# Editing a minibinder against a Pleistophoridae glutaredoxin domain-containing protein

The target was a glutaredoxin domain-containing protein from Pleistophoridae.

Target sequence: MAEILKTDIFPKINEVKEEKRNILIGFKECPYCVRAEEILELRKIEYVYVYRDKEKELEDEIKKCYGHETYPMIFIDGEFVGGCAELKDRYNC

Starting binder: GPGKRPMRFPVDKRKAAKVLGMSPSQEELAVKVLEAIVQEKFKVKAKAVFDEKKGDSYIEVELDLKDPADRELMNRIIDAQEAFARMA

Here is the predicted structure of the unmutated complex.
């Protein structure tokens, strides 16, 4: 029973950090999300695309913890990077 | 044209109002001003969109991302928005 609760389908920030996950939270009609995907794919960085509202608790935590309320919301190696602009700066695009 | 779909460029309405010298009560008007700027600068139809439930704001433009010209246009709009946001 306790292990079932730890395997919920909605990851938390702590799980993202501990597992050093690469995650992009976005939506298909979001140009910044499209550009962020292009940057990650060009750099051959594997990531999980999480559609907005699929992990609402995670999105709420990101807003609370980082003050970031726009898409995309990006983690690289478990570290919160921010959005497209921050990703672009990190990879010199 | 065929293959175009509505692309939504996120806009921080509070920053938009700040850059335009507008009050917090005019945040949505600020986004509509940005809509007009995008429309004139890029010669596209642009539409301010507000999601009242989430408080999100967007500028919506019809683009076909399989068209290289539209992909370049998308990136020019992104660059313009980033330059605008730096003025805040």
């Amino acid at each position: 029973m306790a292990e079932i609760l730890k395997t919920d389908i909605f990851p938390k920030i702590n799980e993202v950090k501990e597992e050093k996950r690469n995650i992009l939270i976005g939506f298909k009609e979001c140009p910044y999300c499209v550009r962020a995907e292009e940057i990650l794919e060009l750099r051959k960085i594997e990531y999980v695309y999480v559609y907005r509202d699929k992990e609402k608790e995670l999105e709420d935590e990101i807003k609370k913890c980082y003050g970031h309320e726009t898409y995309p919301m990006i983690f690289i190696d478990g570290e919160f990077v921010g959005g497209c602009a921050e990703l672009k700066d990190r990879y010199n695009c | 044209g065929p293959g175009k779909r509505p692309m939504r460029f996120p806009v921080d309405k509070r920053k938009a109002a700040k850059v335009l010298g507008m009050s917090p009560s005019q945040e949505e008007l600020a986004v509509k001003v940005l809509e007009a700027i995008v429309q004139e600068k890029f010669k596209v139809k642009a539409k301010a969109v507000f999601d009242e439930k989430k408080g999100d704001s967007y500028i919506e433009v019809e683009l076909d991302l399989k068209d290289p010209a539209d992909r370049e246009l998308m990136n020019r709009i992104i660059d313009a928005q980033e330059a605008f946001a730096r003025m805040a």

Every structure and binding effect described here was predicted by computation, not measured.

## 1. R71Q

Checked in silico, R71Q looked like a wash. On the binder's third helix, R71 had formed a salt bridge with target E38, which the neutral glutamine only grazed. That charge pair appeared dispensable, and the starting design remained the current lead.

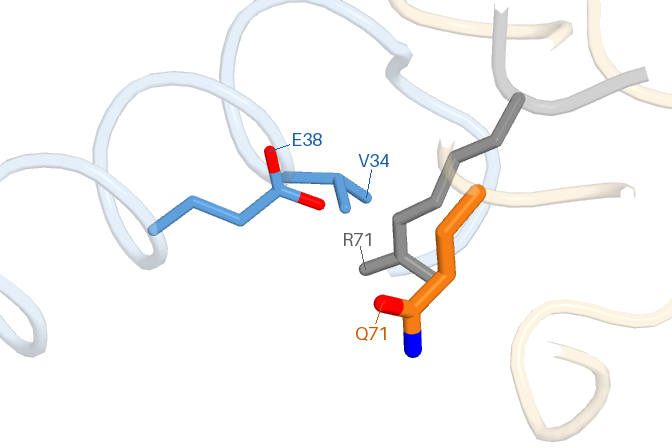
R71Q beside target V34 and E38, with the old side chain gray, the new one orange and target residues blue. These views use one predicted model apiece and draw its polar contacts as dashes; the text counts only contacts that most of the models share.

## 2. K47R

The predicted verdict on K47R was inconsequential, so it was not kept. Neither side chain at this second-strand position held a steady target contact. Elsewhere, binder R5 gained a salt bridge to target E29, while binder Q81 lost a hydrogen bond to target Y32.

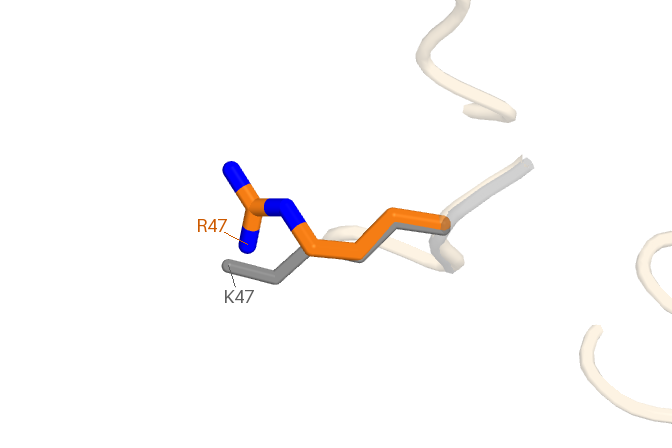
K47R, with the old binder overlaid on the new pose and no target residue close enough to draw.

## 3. M7Y

With M7Y, predicted affinity was higher, and this candidate became the current lead. Both residues, on the first strand, packed against target E29 and P31, but a flat ring may cover proline better than flexible methionine does. Binder R5 gained a salt bridge to target E29 and binder N75 a hydrogen bond to target E38, although binder R8 lost its backbone hydrogen bond with E29.

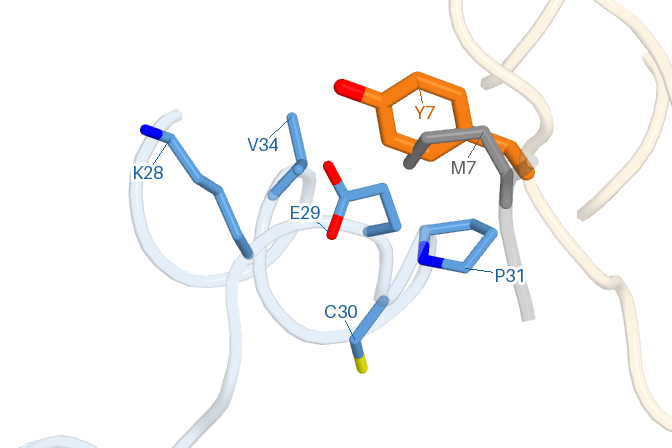
M7Y beside target K28, E29, C30, P31 and V34.

## 4. N75E and I78F

For N75E with I78F, modelled binding was lower, and both were dropped. On the third helix, N75 had hydrogen-bonded to target R35 and E38; glutamate replaced that network with a salt bridge to R35, while binder D79 lost its own bridge to that arginine. F78 touched target P31, Y32 and R35, as isoleucine had. Competition for R35 or the ring's bulk could have been responsible.

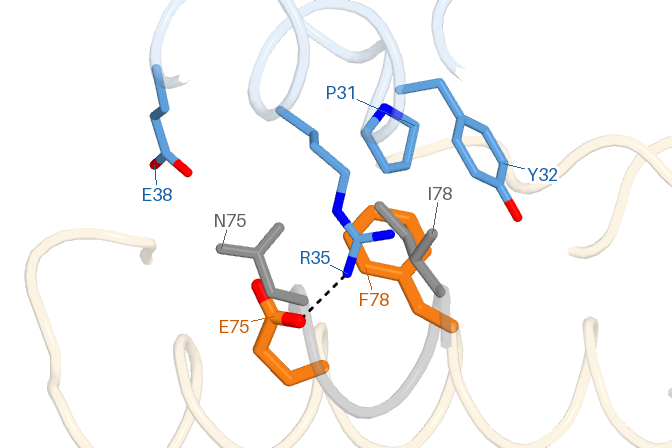
N75E and I78F beside target P31, Y32, R35 and E38.

## 5. R8Y and Y58F

In silico, R8Y with Y58F looked like a large upgrade, and the pair entered the current lead. First-strand R8 had only brushed target E29 and P31, whereas tyrosine packed against target F27 and E29 and restored the backbone hydrogen bond with E29. On the third strand, Y58 had lacked a steady contact, but phenylalanine also reached F27.

Enclosing that nonpolar ring with two others plausibly helped, though neither edit could be credited alone. Binder P10 also gained contact with target C30, and binder D51 a salt bridge to target R52.

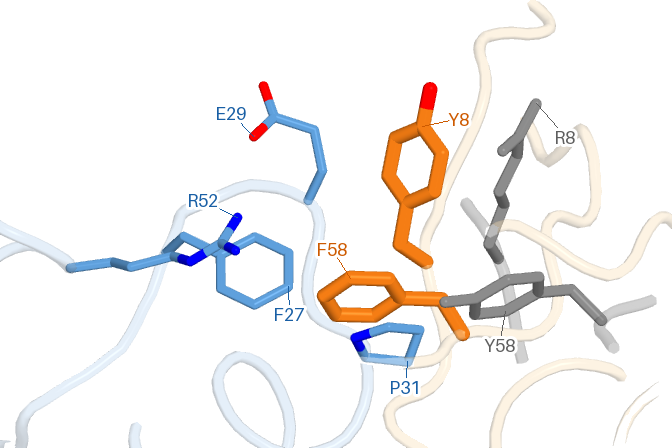
R8Y and Y58F beside target F27, E29, P31 and R52.

## 6. R5I and D56E

The computed verdict on R5I with D56E was detrimental, and neither was retained. First-strand R5 gave up its salt bridge to target E29. Third-strand D56 had paired with target R52, but the longer glutamate found no steady partner despite its identical charge. Binder D51 lost R52 too, and binder Y8 slipped off target F27, so the cost may have reflected a wider loosening.

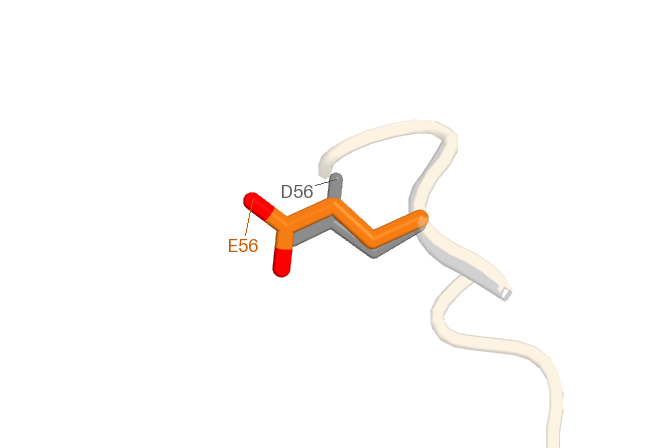
D56E, with the old binder overlaid on the new pose and no target residue close enough to draw.

## 7. Q81I

Q81I had far lower predicted affinity than the current lead and was discarded. Glutamine and isoleucine alike only skimmed target Y32 from the third helix. Binder E82 lost contact with target A85, and binder K54 approached the similarly charged target K56, but these shifts hardly explained so large a drop.

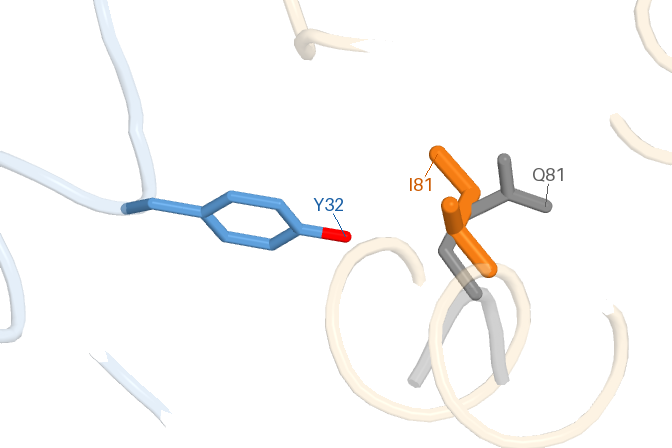
Q81I beside target Y32.

## 8. P10N

For P10N, expected binding was lower, so proline stayed. From the first strand it had nestled against target C30, Y32 and Y71, while asparagine touched only target T70. The salt bridge from binder D51 to target R52 also disappeared. A rigid, nonpolar ring probably suited this cysteine and aromatic patch better than a polar amide.

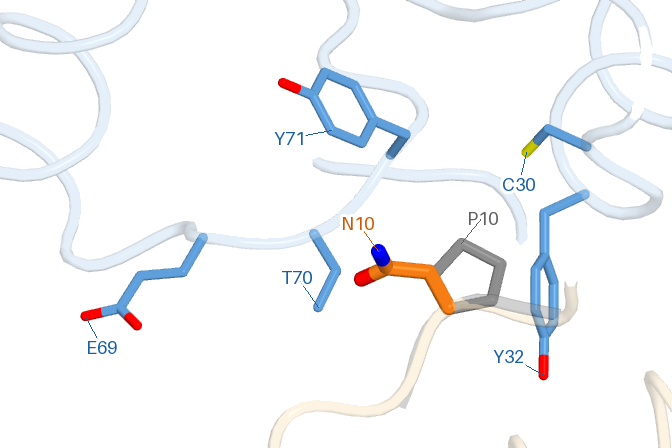
P10N beside target C30, Y32, E69, T70 and Y71.

## 9. F58H

Checked in silico, F58H looked like a downgrade and was set aside. Phenylalanine had rested against target F27, but the smaller, more polar histidine made no steady contact. Binder D51 and D56 both lost their salt bridges to target R52, suggesting that the nonpolar ring helped seat this side of the binder.

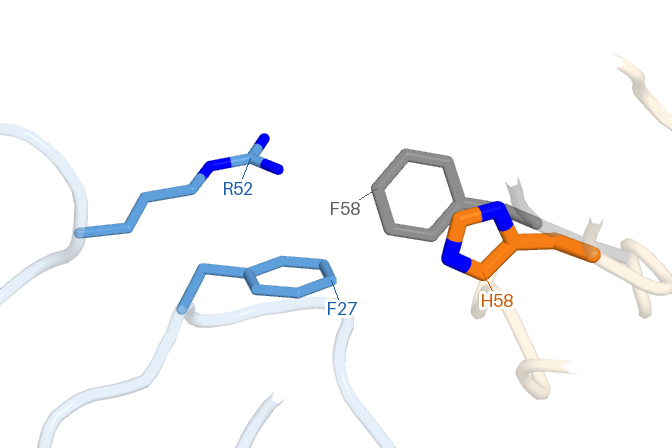
F58H beside target F27 and R52.

## 10. R71Y and E82R

The prediction for R71Y with E82R came back detrimental, leaving the current lead unchanged. In the third helix, binder Y71 traded arginine's salt bridge to target E38 for a hydrogen bond and packing against E38 and V34. E82 had paired with target K88, whereas arginine put positive charge near both K88 and target R35. Repulsion was a likely cause, although the edits were not separated.

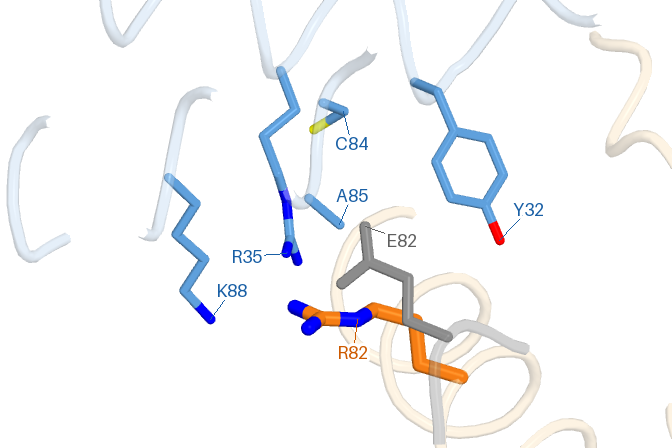
E82R beside target Y32, R35, C84, A85 and K88.

## 11. F9I

With F9I, predicted affinity was far higher, making this candidate the current lead. Isoleucine packed from the first strand against target P31 and Y32, just as phenylalanine had. Binder E82 gained a backbone hydrogen bond with Y32 and packing against target K88, while binder M74 and N75 lost some packing. The branched side chain may have let the third helix settle differently, though contacts alone did not explain the size of the gain.

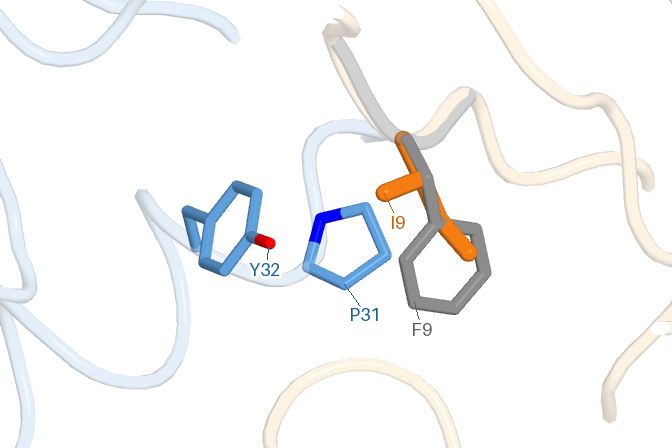
F9I beside target P31 and Y32.

## 12. I9M and L65F

For I9M with L65F, computed binding was far lower, and both were rejected. Methionine still touched target P31 and Y32, and in a binder loop F65 added P31 to leucine's contact with target V34. However, binder E82 lost the contacts it had gained with F9I. Either edit might have disturbed the fit around P31, where additional contact was no guarantee of improvement.

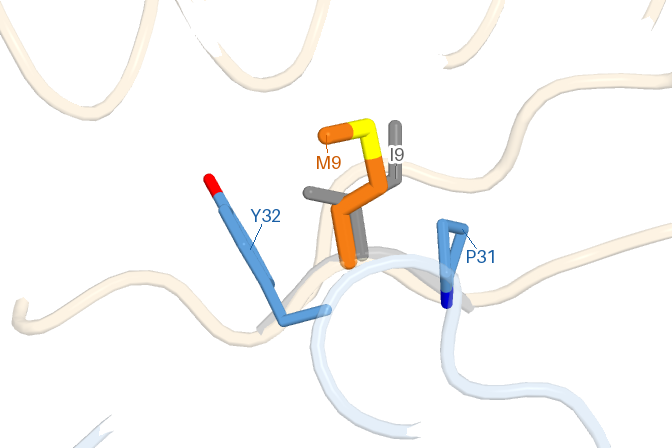
I9M beside target P31 and Y32.

## 13. Y7F

In silico, Y7F looked like a wash, so tyrosine was kept. Phenylalanine preserved the packing against target E29 and P31, suggesting that the ring mattered more than its hydroxyl.

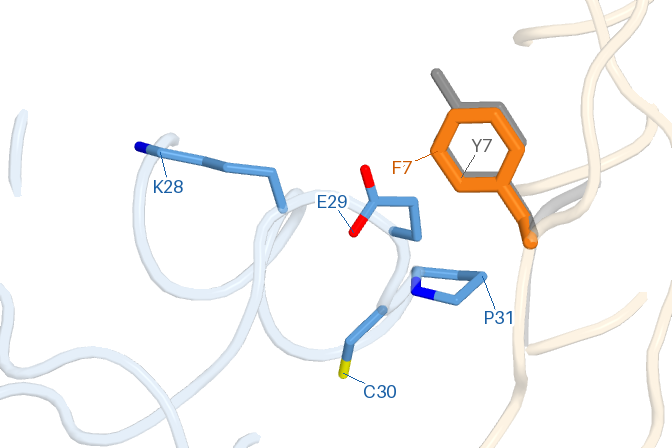
Y7F beside target K28, E29, C30 and P31.

## 14. I9Y and K54T

The modelled verdict on I9Y with K54T was inconsequential, and neither was adopted. Tyrosine maintained contact with target P31 and Y32. In a binder loop, K54 had formed salt bridges with target D53 and E59 and a hydrogen bond with target Y71, while sitting near the positive target R52. Threonine gave up those bonds but also removed that repulsion. Opposing effects may have cancelled, and the result cautioned against assuming that position 9 excluded rings.

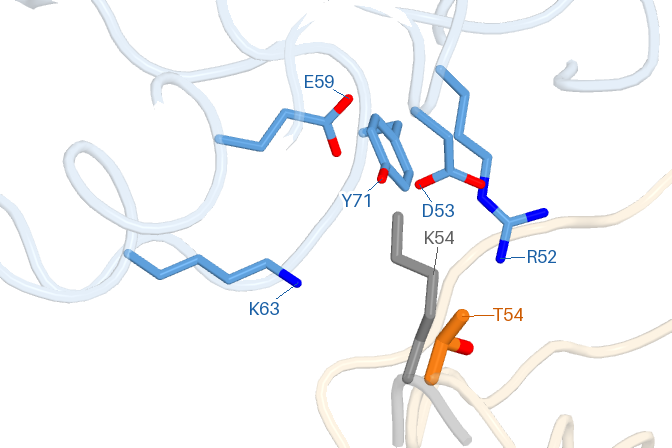
K54T beside target R52, D53, E59, K63 and Y71.

## 15. Q81R

Predicted affinity was far lower with Q81R, which was discarded. Glutamine had made only slight contact with target Y32, yet with arginine the complex could not be modelled reliably, leaving no contacts to interpret. As with Q81I, a lightly touching position proved sensitive.

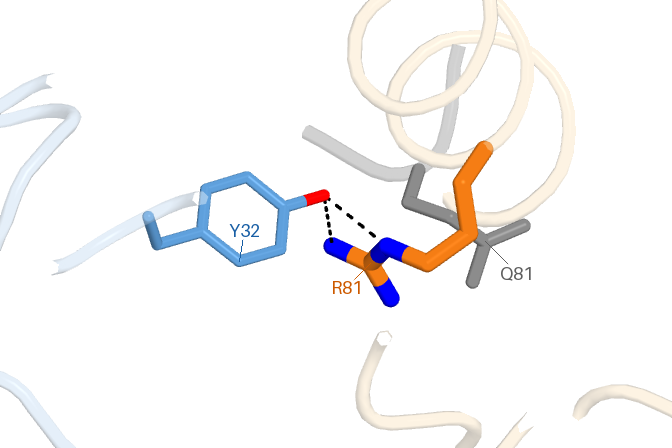
Q81R beside target Y32.

## 16. Y7W and R86H

For Y7W with R86H, predicted binding held steady, and the current lead stood. Tryptophan covered target E29 and P31 like the other aromatics. On the third helix, histidine lost arginine's salt bridge to target D89 and merely grazed target A85. Both edits seemed tolerated, unless one masked the other.

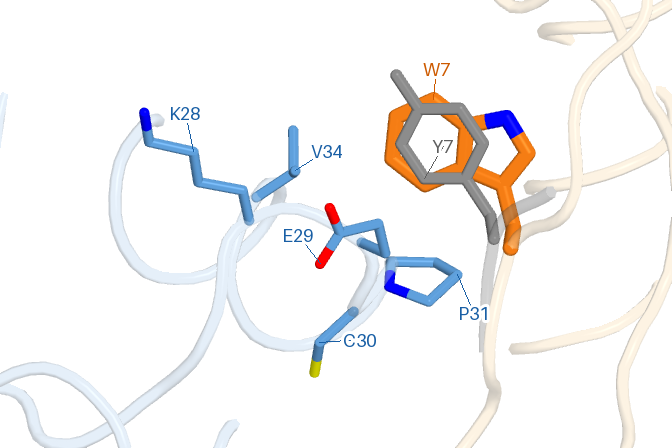
Y7W beside target K28, E29, C30, P31 and V34.

## What the predictions favor

The best design carried M7Y, R8Y, F9I and Y58F. It was predicted to bind far better than the start, with a confidently modelled interface.

Final binder: GPGKRPYYIPVDKRKAAKVLGMSPSQEELAVKVLEAIVQEKFKVKAKAVFDEKKGDSFIEVELDLKDPADRELMNRIIDAQEAFARMA

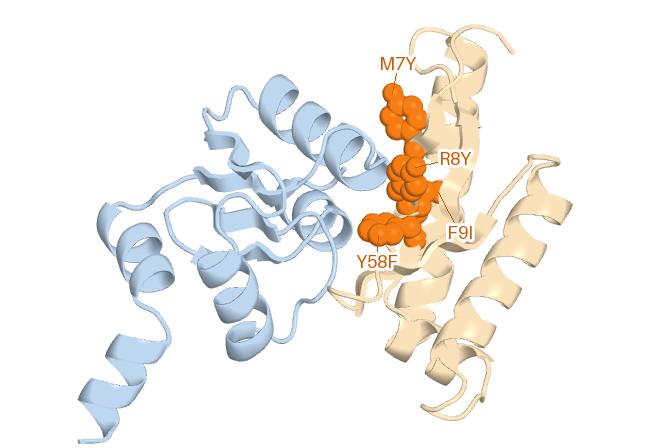
The final complex, with the target pale blue, the binder pale orange and side chains that differ from the start as orange spheres.

The predictions favor nonpolar packing across target F27 through Y32, carried largely by the binder's first strand. That means an aromatic at binder position 7, isoleucine at 9 and proline at 10, with Y8 and F58 together against target F27. On the third helix, they support retaining N75 and I78 by target R35, Q81 by target Y32, and acidic D79 and E82 facing target R35 and K88. Binder D51 and D56 likewise complement target R52, whereas the salt bridge from binder R71 appears optional.

The predictions argue against asparagine at binder position 10, histidine at 58, and isoleucine or arginine at 81. They also disfavor the pairs N75E with I78F, R5I with D56E, R71Y with E82R, and I9M with L65F, without settling which edit in each carries the cost.